A lysine on a loop of the CRISPR-associated endoribonuclease Cas2, from Pseudomonadota, is the landmark of this site, held between acidic and aromatic side chains of a 120-residue nanobody. The structures and every change in binding described here are computed, and none has been measured.

Target: MNLYSKYLVCYDIENNKTRTKFFEKMKDFGLQPIQKSVFYGFLNQAEFNSVRKLAFELLAASNDKCIFMKCNISPEEFKQQFIGYDNFIFLEPDGYETI

Starting nanobody: QLQLVETGGGLVKPGGSLRLSCVVSGFKIIGNFMAWVRQAPGKELEWVSDILGIGGIKYYADSVKGRFTISTDNAKNTLYLQMSSLKPEDTAVYYCAREVGGSKGEYDYWGQGTQVTVSS

The two are predicted to dock like this:
């Protein structure tokens, strides 16, 4: 049984190449950018472990910072807390990846 | 081959409107921040607006806020800039660009630009 949890990933990465690599890797894990340095999405335990390991490897020996926060609120409830957004849509696994 | 192609520029009188288009191939805009950047004659590049491609996060330079609207058509992989109440100060070459990892003011892919001239 693959149980998925919701996560926010917030980061502060100085080097452009590192930031681009991290950004693209977060998308590869199925996380969606919701701000320029903030990702949101669903990860099972194995995926979370892999994302955390990637962050350690990419950001080791640097001034870069990354926070993982497990979120308990539903995506719909979370979206209701957005200010300054217009017509934001969460990417769903099948519908948005095929478009 | 990555390609960004801007169209829609031209000569327009002050107070007029233009709609710029940027057709993107080689990557999907839906997962990226896309920007419009302009360069007036003899001036440095000026960021105008950016948008997260899925259409929820838009930012505008103070000089264009309320007059310009950025948008996307994800099905056509196309970025737009609707310009209204145009001023002579808006005269520039307008470029479509992809922001590097969502970074402020840093771009890895650019179009060739389209000229916008606002003159009587």
């Amino acid at each position: 049984m693959n149980l998925y949890s919701k996560y926010l990933v917030c980061y502060d990465i100085e080097n452009n190449k590192t930031r681009t690599k991290f950004f693209e890797k977060m998308k590869d894990f199925g996380l969606q950018p919701i701000q320029k340095s903030v990702f949101y999405g669903f990860l099972n335990q194995a995926e979370f472990n892999s994302v955390r390991k990637l962050a350690f490897e990419l950001l080791a020996a640097s001034n870069d910072k990354c926070i993982f926060m497990k979120c308990n609120i539903s995506p719909e409830e979370f979206k209701q807390q957005f200010i300054g957004y217009d017509n934001f849509i969460f990417l769903e696994p099948d519908g948005y990846e095929t478009i | 081959q990555l390609q960004l192609v801007e169209t829609g520029g031209g000569l327009v009188k002050p107070g007029g409107s233009l709609r710029l288009s940027c057709v993107v191939s080689g990557f999907k805009i839906i997962g990226n921040f896309m920007a419009w950047v302009r360069q007036a004659p003899g001036k440095e590049l000026e960021w105008v607006s950016d948008i997260l491609g899925i259409g929820g996060i838009k930012y505008y330079a103070d000089s264009v806020k309320g007059r310009f609207t950025i948008s996307t058509d994800n099905a056509k992989n196309t970025l737009y800039l609707q310009m209204s109440s145009l001023k002579p100060e808006d005269t520039a070459v307008y470029y479509c660009a992809r922001e590097v990892g969502g970074s402020k003011g840093e771009y890895d892919y650019w179009g060739q630009g389209t000229q916008v001239t606002v003159s009587s």

Numbering runs sequentially along each chain, without an antibody scheme. The lysine is target K36, which forms salt bridges with binder D50 and E99 and lies against binder F33 and Y59. CDR2 covers the target's strand at P33 and its loop from Y85 to L91, while CDR1 and CDR3 reach the helical stretch from N16 to K27. Each variant is compared with the baseline, the best design up to that point.

Against the starting design, the G31→L variant, in CDR1, is predicted to win on affinity. The glycine offers a backbone hydrogen bond to target K27, whereas the leucine rests on target Q32, P33 and L91. Covering that largely nonpolar patch probably outweighs the lost bond. L31 joins the baseline.

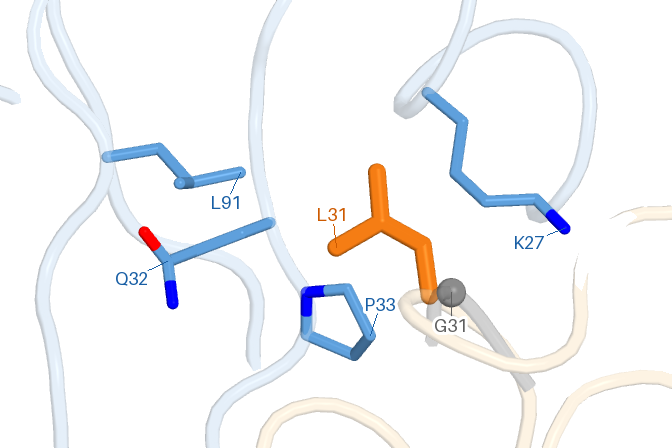
G31→L beside target K27, Q32, P33 and L91, with the old residue in gray, the new in orange and the target's in blue. In every panel, a dashed line is a polar contact in that particular model; the discussion ignores those that don't recur across predictions.

From what the model says, R98→S in CDR3 likely has little effect on binding. Neither residue holds a steady contact with the target, and the packing shifts elsewhere seem to cancel. The baseline keeps R98.

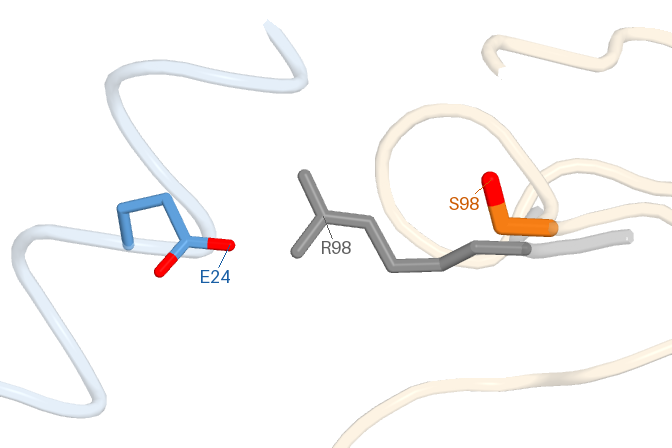
R98→S, shown with target E24.

The modelled interface after L52→F in CDR2 is plausibly less stable. The ring meets target P33 as the leucine does, but binder L31 leaves target Q32 and L91, and binder F33 leaves target Q35. Despite some new contacts, the extra bulk appears to unseat its neighbours, so L52 stays.

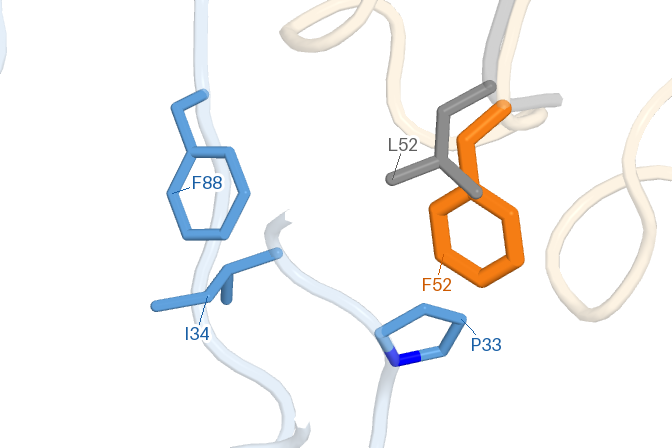
L52→F beside target P33, I34 and F88.

If the binder acquires F33→Q in CDR1, the complex is expected to be far less stable. The phenylalanine lies across target F23, P33, Q35 and K36, at the centre of the site. With glutamine the nanobody cannot be placed reliably, so I can only infer that the ring's broad nonpolar face is what is missed.

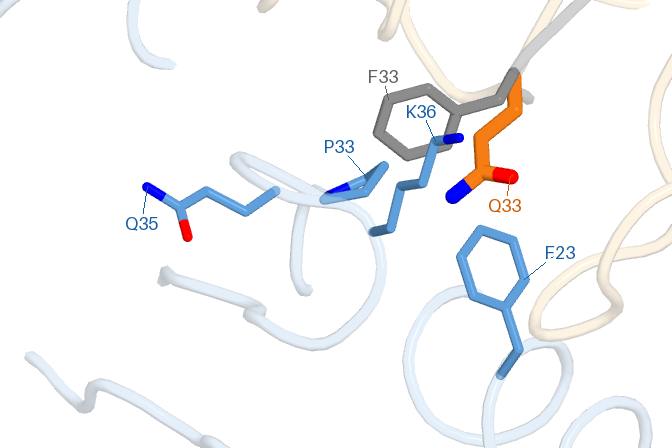
F33→Q, shown with target F23, P33, Q35 and K36.

Against the baseline, the F33→E variant loses heavily on predicted affinity. A carboxylate could in principle pair with target K36, but again no dependable binding arrangement emerges. That lysine already has acidic partners, and another presumably cannot replace the aromatic packing. F33 stays.

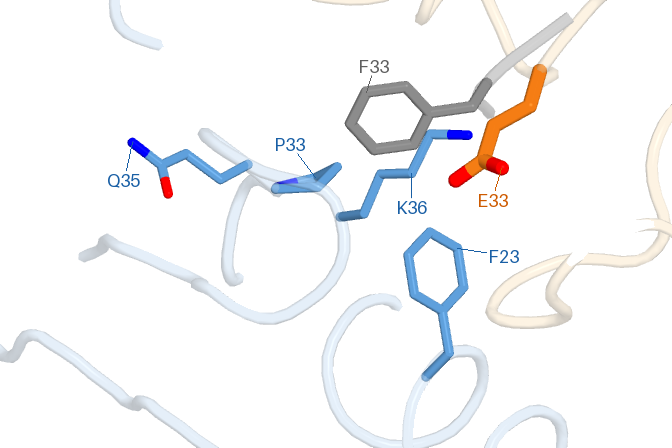
F33→E, shown with target F23, P33, Q35 and K36.

According to the model, L52→V likely diminishes binding. The valine adds target I34 and Q35 to the contact with P33, but CDR2 rearranges: the backbone bond to target D86 passes from binder G56 to G55, and binder I54 loses target L91 while bonding to I89. With both larger and smaller residues faring worse, leucine seems to be the spacer that fits.

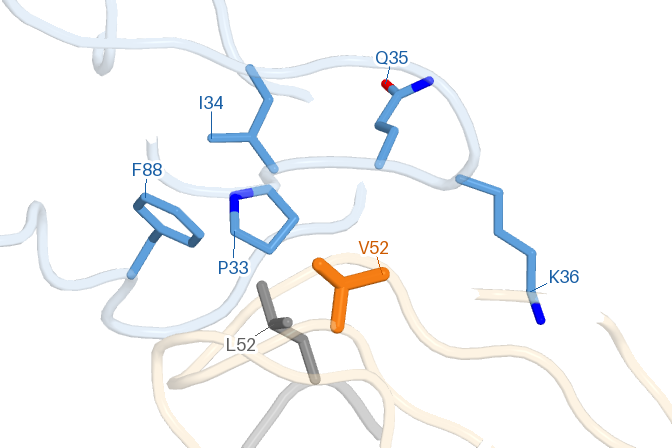
L52→V among target P33, I34, Q35, K36 and F88.

After G55→K in CDR2, the computed interface is plausibly less stable. The glycine only grazes target F88, and the lysine merely brushes target D86, N87 and F88, forming no salt bridge. It may be paying to bring a long, charged chain to the interface without a partner. The baseline is unchanged.

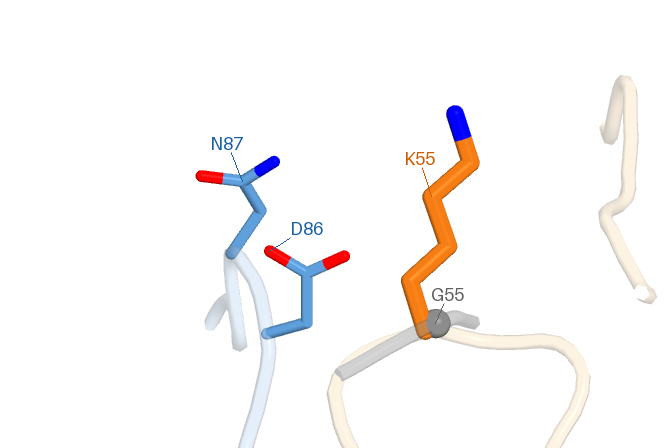
G55→K near target D86 and N87.

Assuming the binder acquires S103→G in CDR3, the complex is predicted to be about as stable as before. The serine's hydrogen bond to target R19 disappears, and the glycine just skims target K36. That bond is apparently worth little, perhaps because water can replace it. S103 is retained.

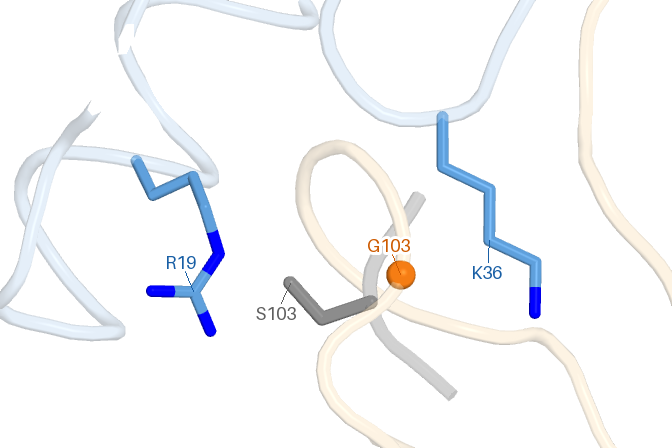
S103→G near target R19 and K36.

The V100→A variant, also in CDR3, beats the baseline on predicted affinity. The valine sits against target T20, which the alanine hardly reaches, but binder L52 now packs against target I34 and binder E106 against target N16. Less bulk at the helix may let the rest settle, even though binder R98 comes near the like charge of target K27. A100 is carried forward with L31.

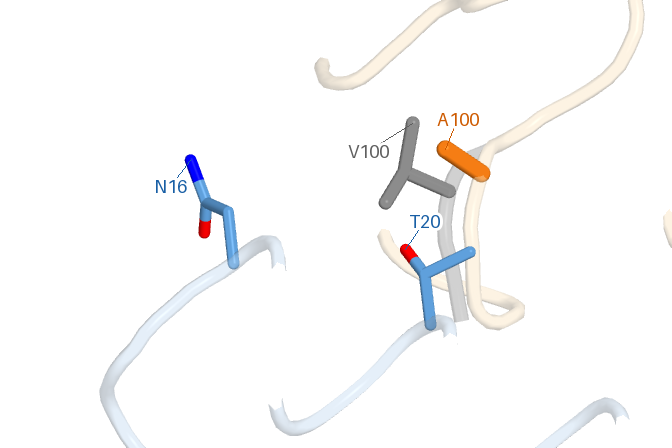
V100→A beside target N16 and T20.

The model suggests that G56→M in CDR2 likely weakens binding. The glycine's backbone is hydrogen-bonded to that of target D86, and the methionine keeps only a glancing contact there. Binder L52 also loses target I34, as though the loop must shift to house a side chain.

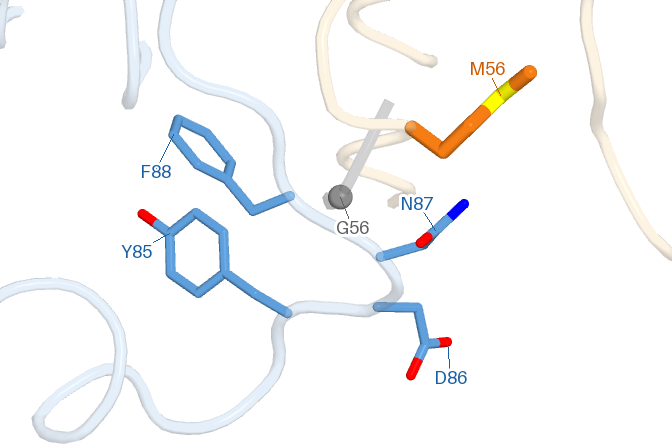
G56→M alongside target Y85, D86, N87 and F88.

The predicted interface after G56→D is plausibly less stable than the baseline's. The aspartate finds a hydrogen bond to target N87, but the backbone bond to D86 goes, as does binder L52's contact with target I34. Such different side chains causing the same losses suggests that this turn needs glycine's size or flexibility. G56 stays.

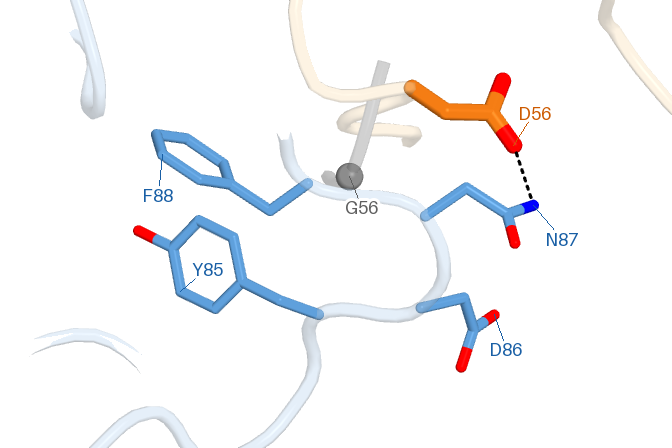
G56→D alongside target Y85, D86, N87 and F88.

If the binder takes the reversion L31→G, the complex is expected to be less stable. In this baseline the leucine touches target K27, Q32, P33 and L91, and glycine replaces all that with a backbone bond to K27. Binder I54 also loses its packing against target I89. The leucine thus appears to help with A100 present too, and it remains.

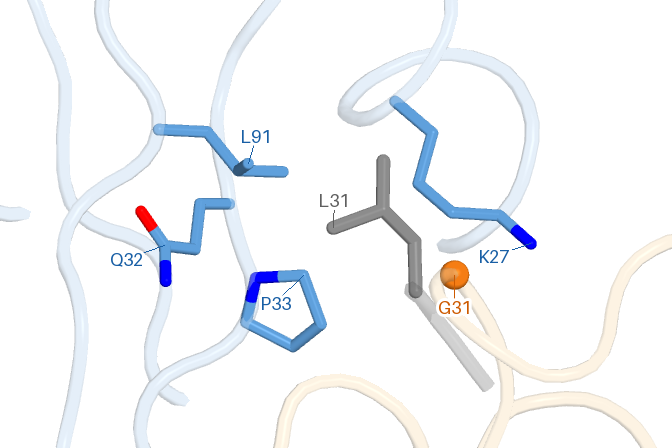
L31→G beside target K27, Q32, P33 and L91.

Against the baseline, the G55→A variant wins on computed affinity. Where glycine only skirts target D86, N87 and F88, the alanine nestles against target I34, Y85 and F88, probably filling a small hydrophobic recess. Binder I54 gains contact with target Q32 and a backbone bond to I89, although binder L31 lets go of target K27, P33 and L91. A55 enters the baseline.

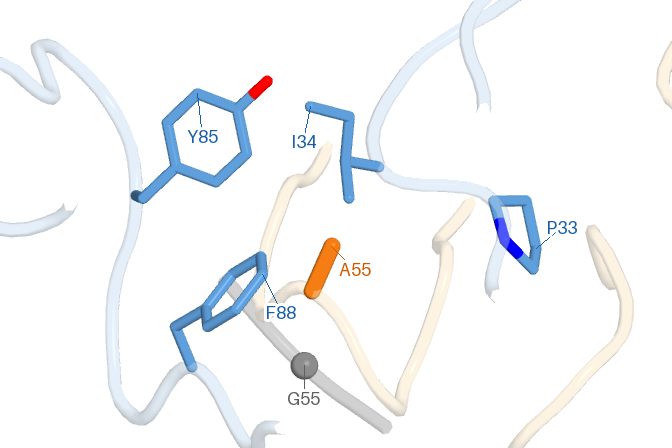
G55→A with target P33, I34, Y85 and F88, the old binder laid onto the new pose.

From what the model says, A55→Y likely diminishes binding greatly. The tyrosine keeps the alanine's partners, adds target P33 and hydrogen-bonds to target Q32, but binder I54 loses both its packing and its backbone bond with target I89. I suspect the ring overfills the recess and pries the backbones apart. A55 stays.

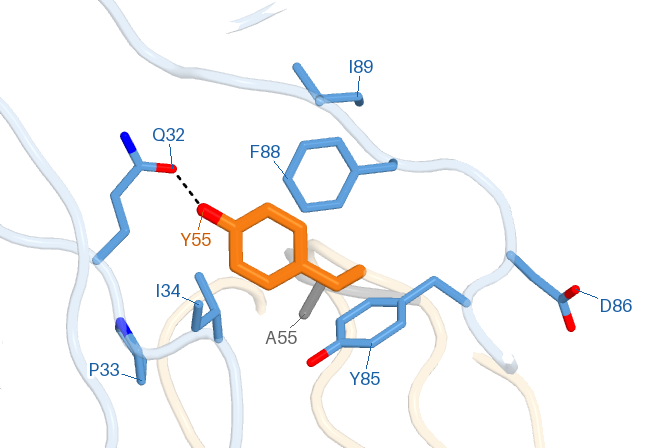
A55→Y among target Q32, P33, I34, Y85, D86, F88 and I89.

With K104→Q in CDR3, the modelled interface is plausibly about as stable as before. Either side chain makes only passing contact with target K36, so there seems to be little repulsion to relieve by removing the charge. The baseline keeps K104.

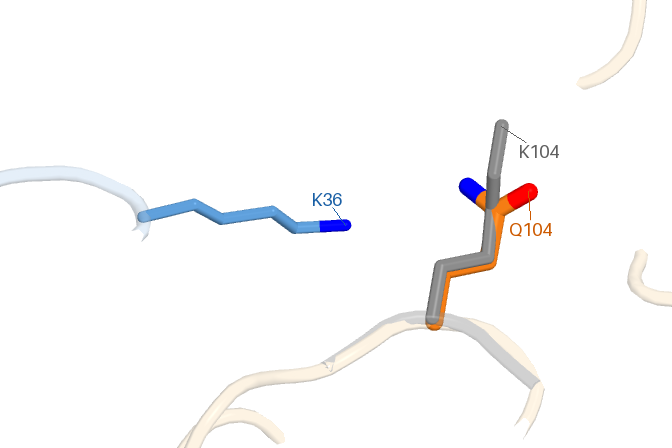
K104→Q near target K36.

Assuming the binder acquires G102→I in CDR3, the complex is predicted to be far less stable. The glycine lies lightly by target F23 and K36, while the isoleucine presses on target R19, K36 and S37, and new backbone bonds appear elsewhere. These gains do not explain the loss; crowding around K36 or strain in the loop might. G102 stays.

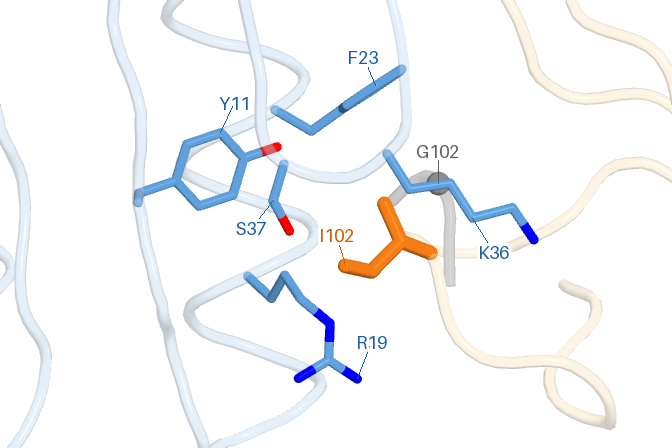
G102→I among target Y11, R19, F23, K36 and S37.

The I54→L variant, in CDR2, falls far behind the baseline on predicted affinity. The leucine preserves the packing against target Q32 and I89 and the backbone bond to I89, and even reaches L91. The contacts give no reason for the drop, though isoleucine's β-branching may favor the extended backbone needed here. I54 stays.

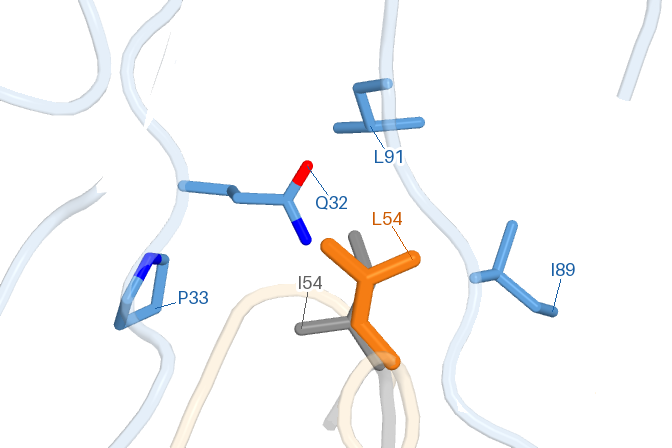
I54→L beside target Q32, P33, I89 and L91.

The best design overall combines G31→L, G55→A and V100→A. It is predicted to bind far better than the start, with moderate confidence in the modelled interface.

Final nanobody: QLQLVETGGGLVKPGGSLRLSCVVSGFKIILNFMAWVRQAPGKELEWVSDILGIAGIKYYADSVKGRFTISTDNAKNTLYLQMSSLKPEDTAVYYCAREAGGSKGEYDYWGQGTQVTVSS

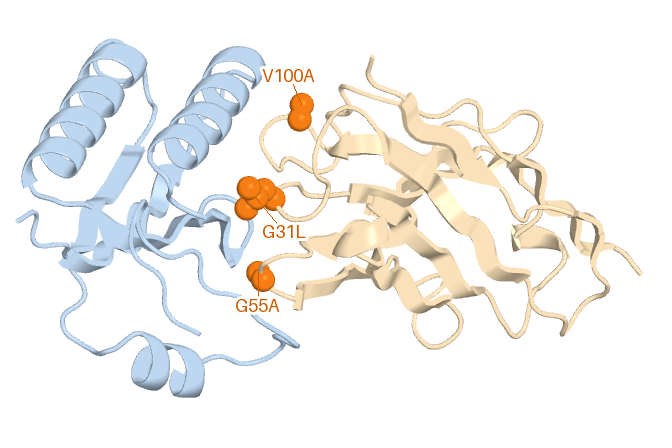
The whole final complex, with the target pale blue, the binder pale orange and the side chains that differ from the start as orange spheres.

Against this target, the predictions favor a binder with an aromatic ring at 33, lying over target F23, Q35 and K36. Binder D50 and E99 pair with that lysine, though neither is varied here. In CDR2 the fit is exacting: leucine at 52, isoleucine at 54, alanine at 55 and glycine at 56, with backbone bonds to target D86 and I89. Leucine is preferred to glycine at 31, although its contacts fade once A55 is present and it is not retested there. CDR3 does best with small residues at 100 and 102, while 98, 103 and 104 tolerate the mutations tried. The predictions argue against polar replacements at 33, long or bulky residues at 55, and side chains at 56 or 102, even when they add contacts.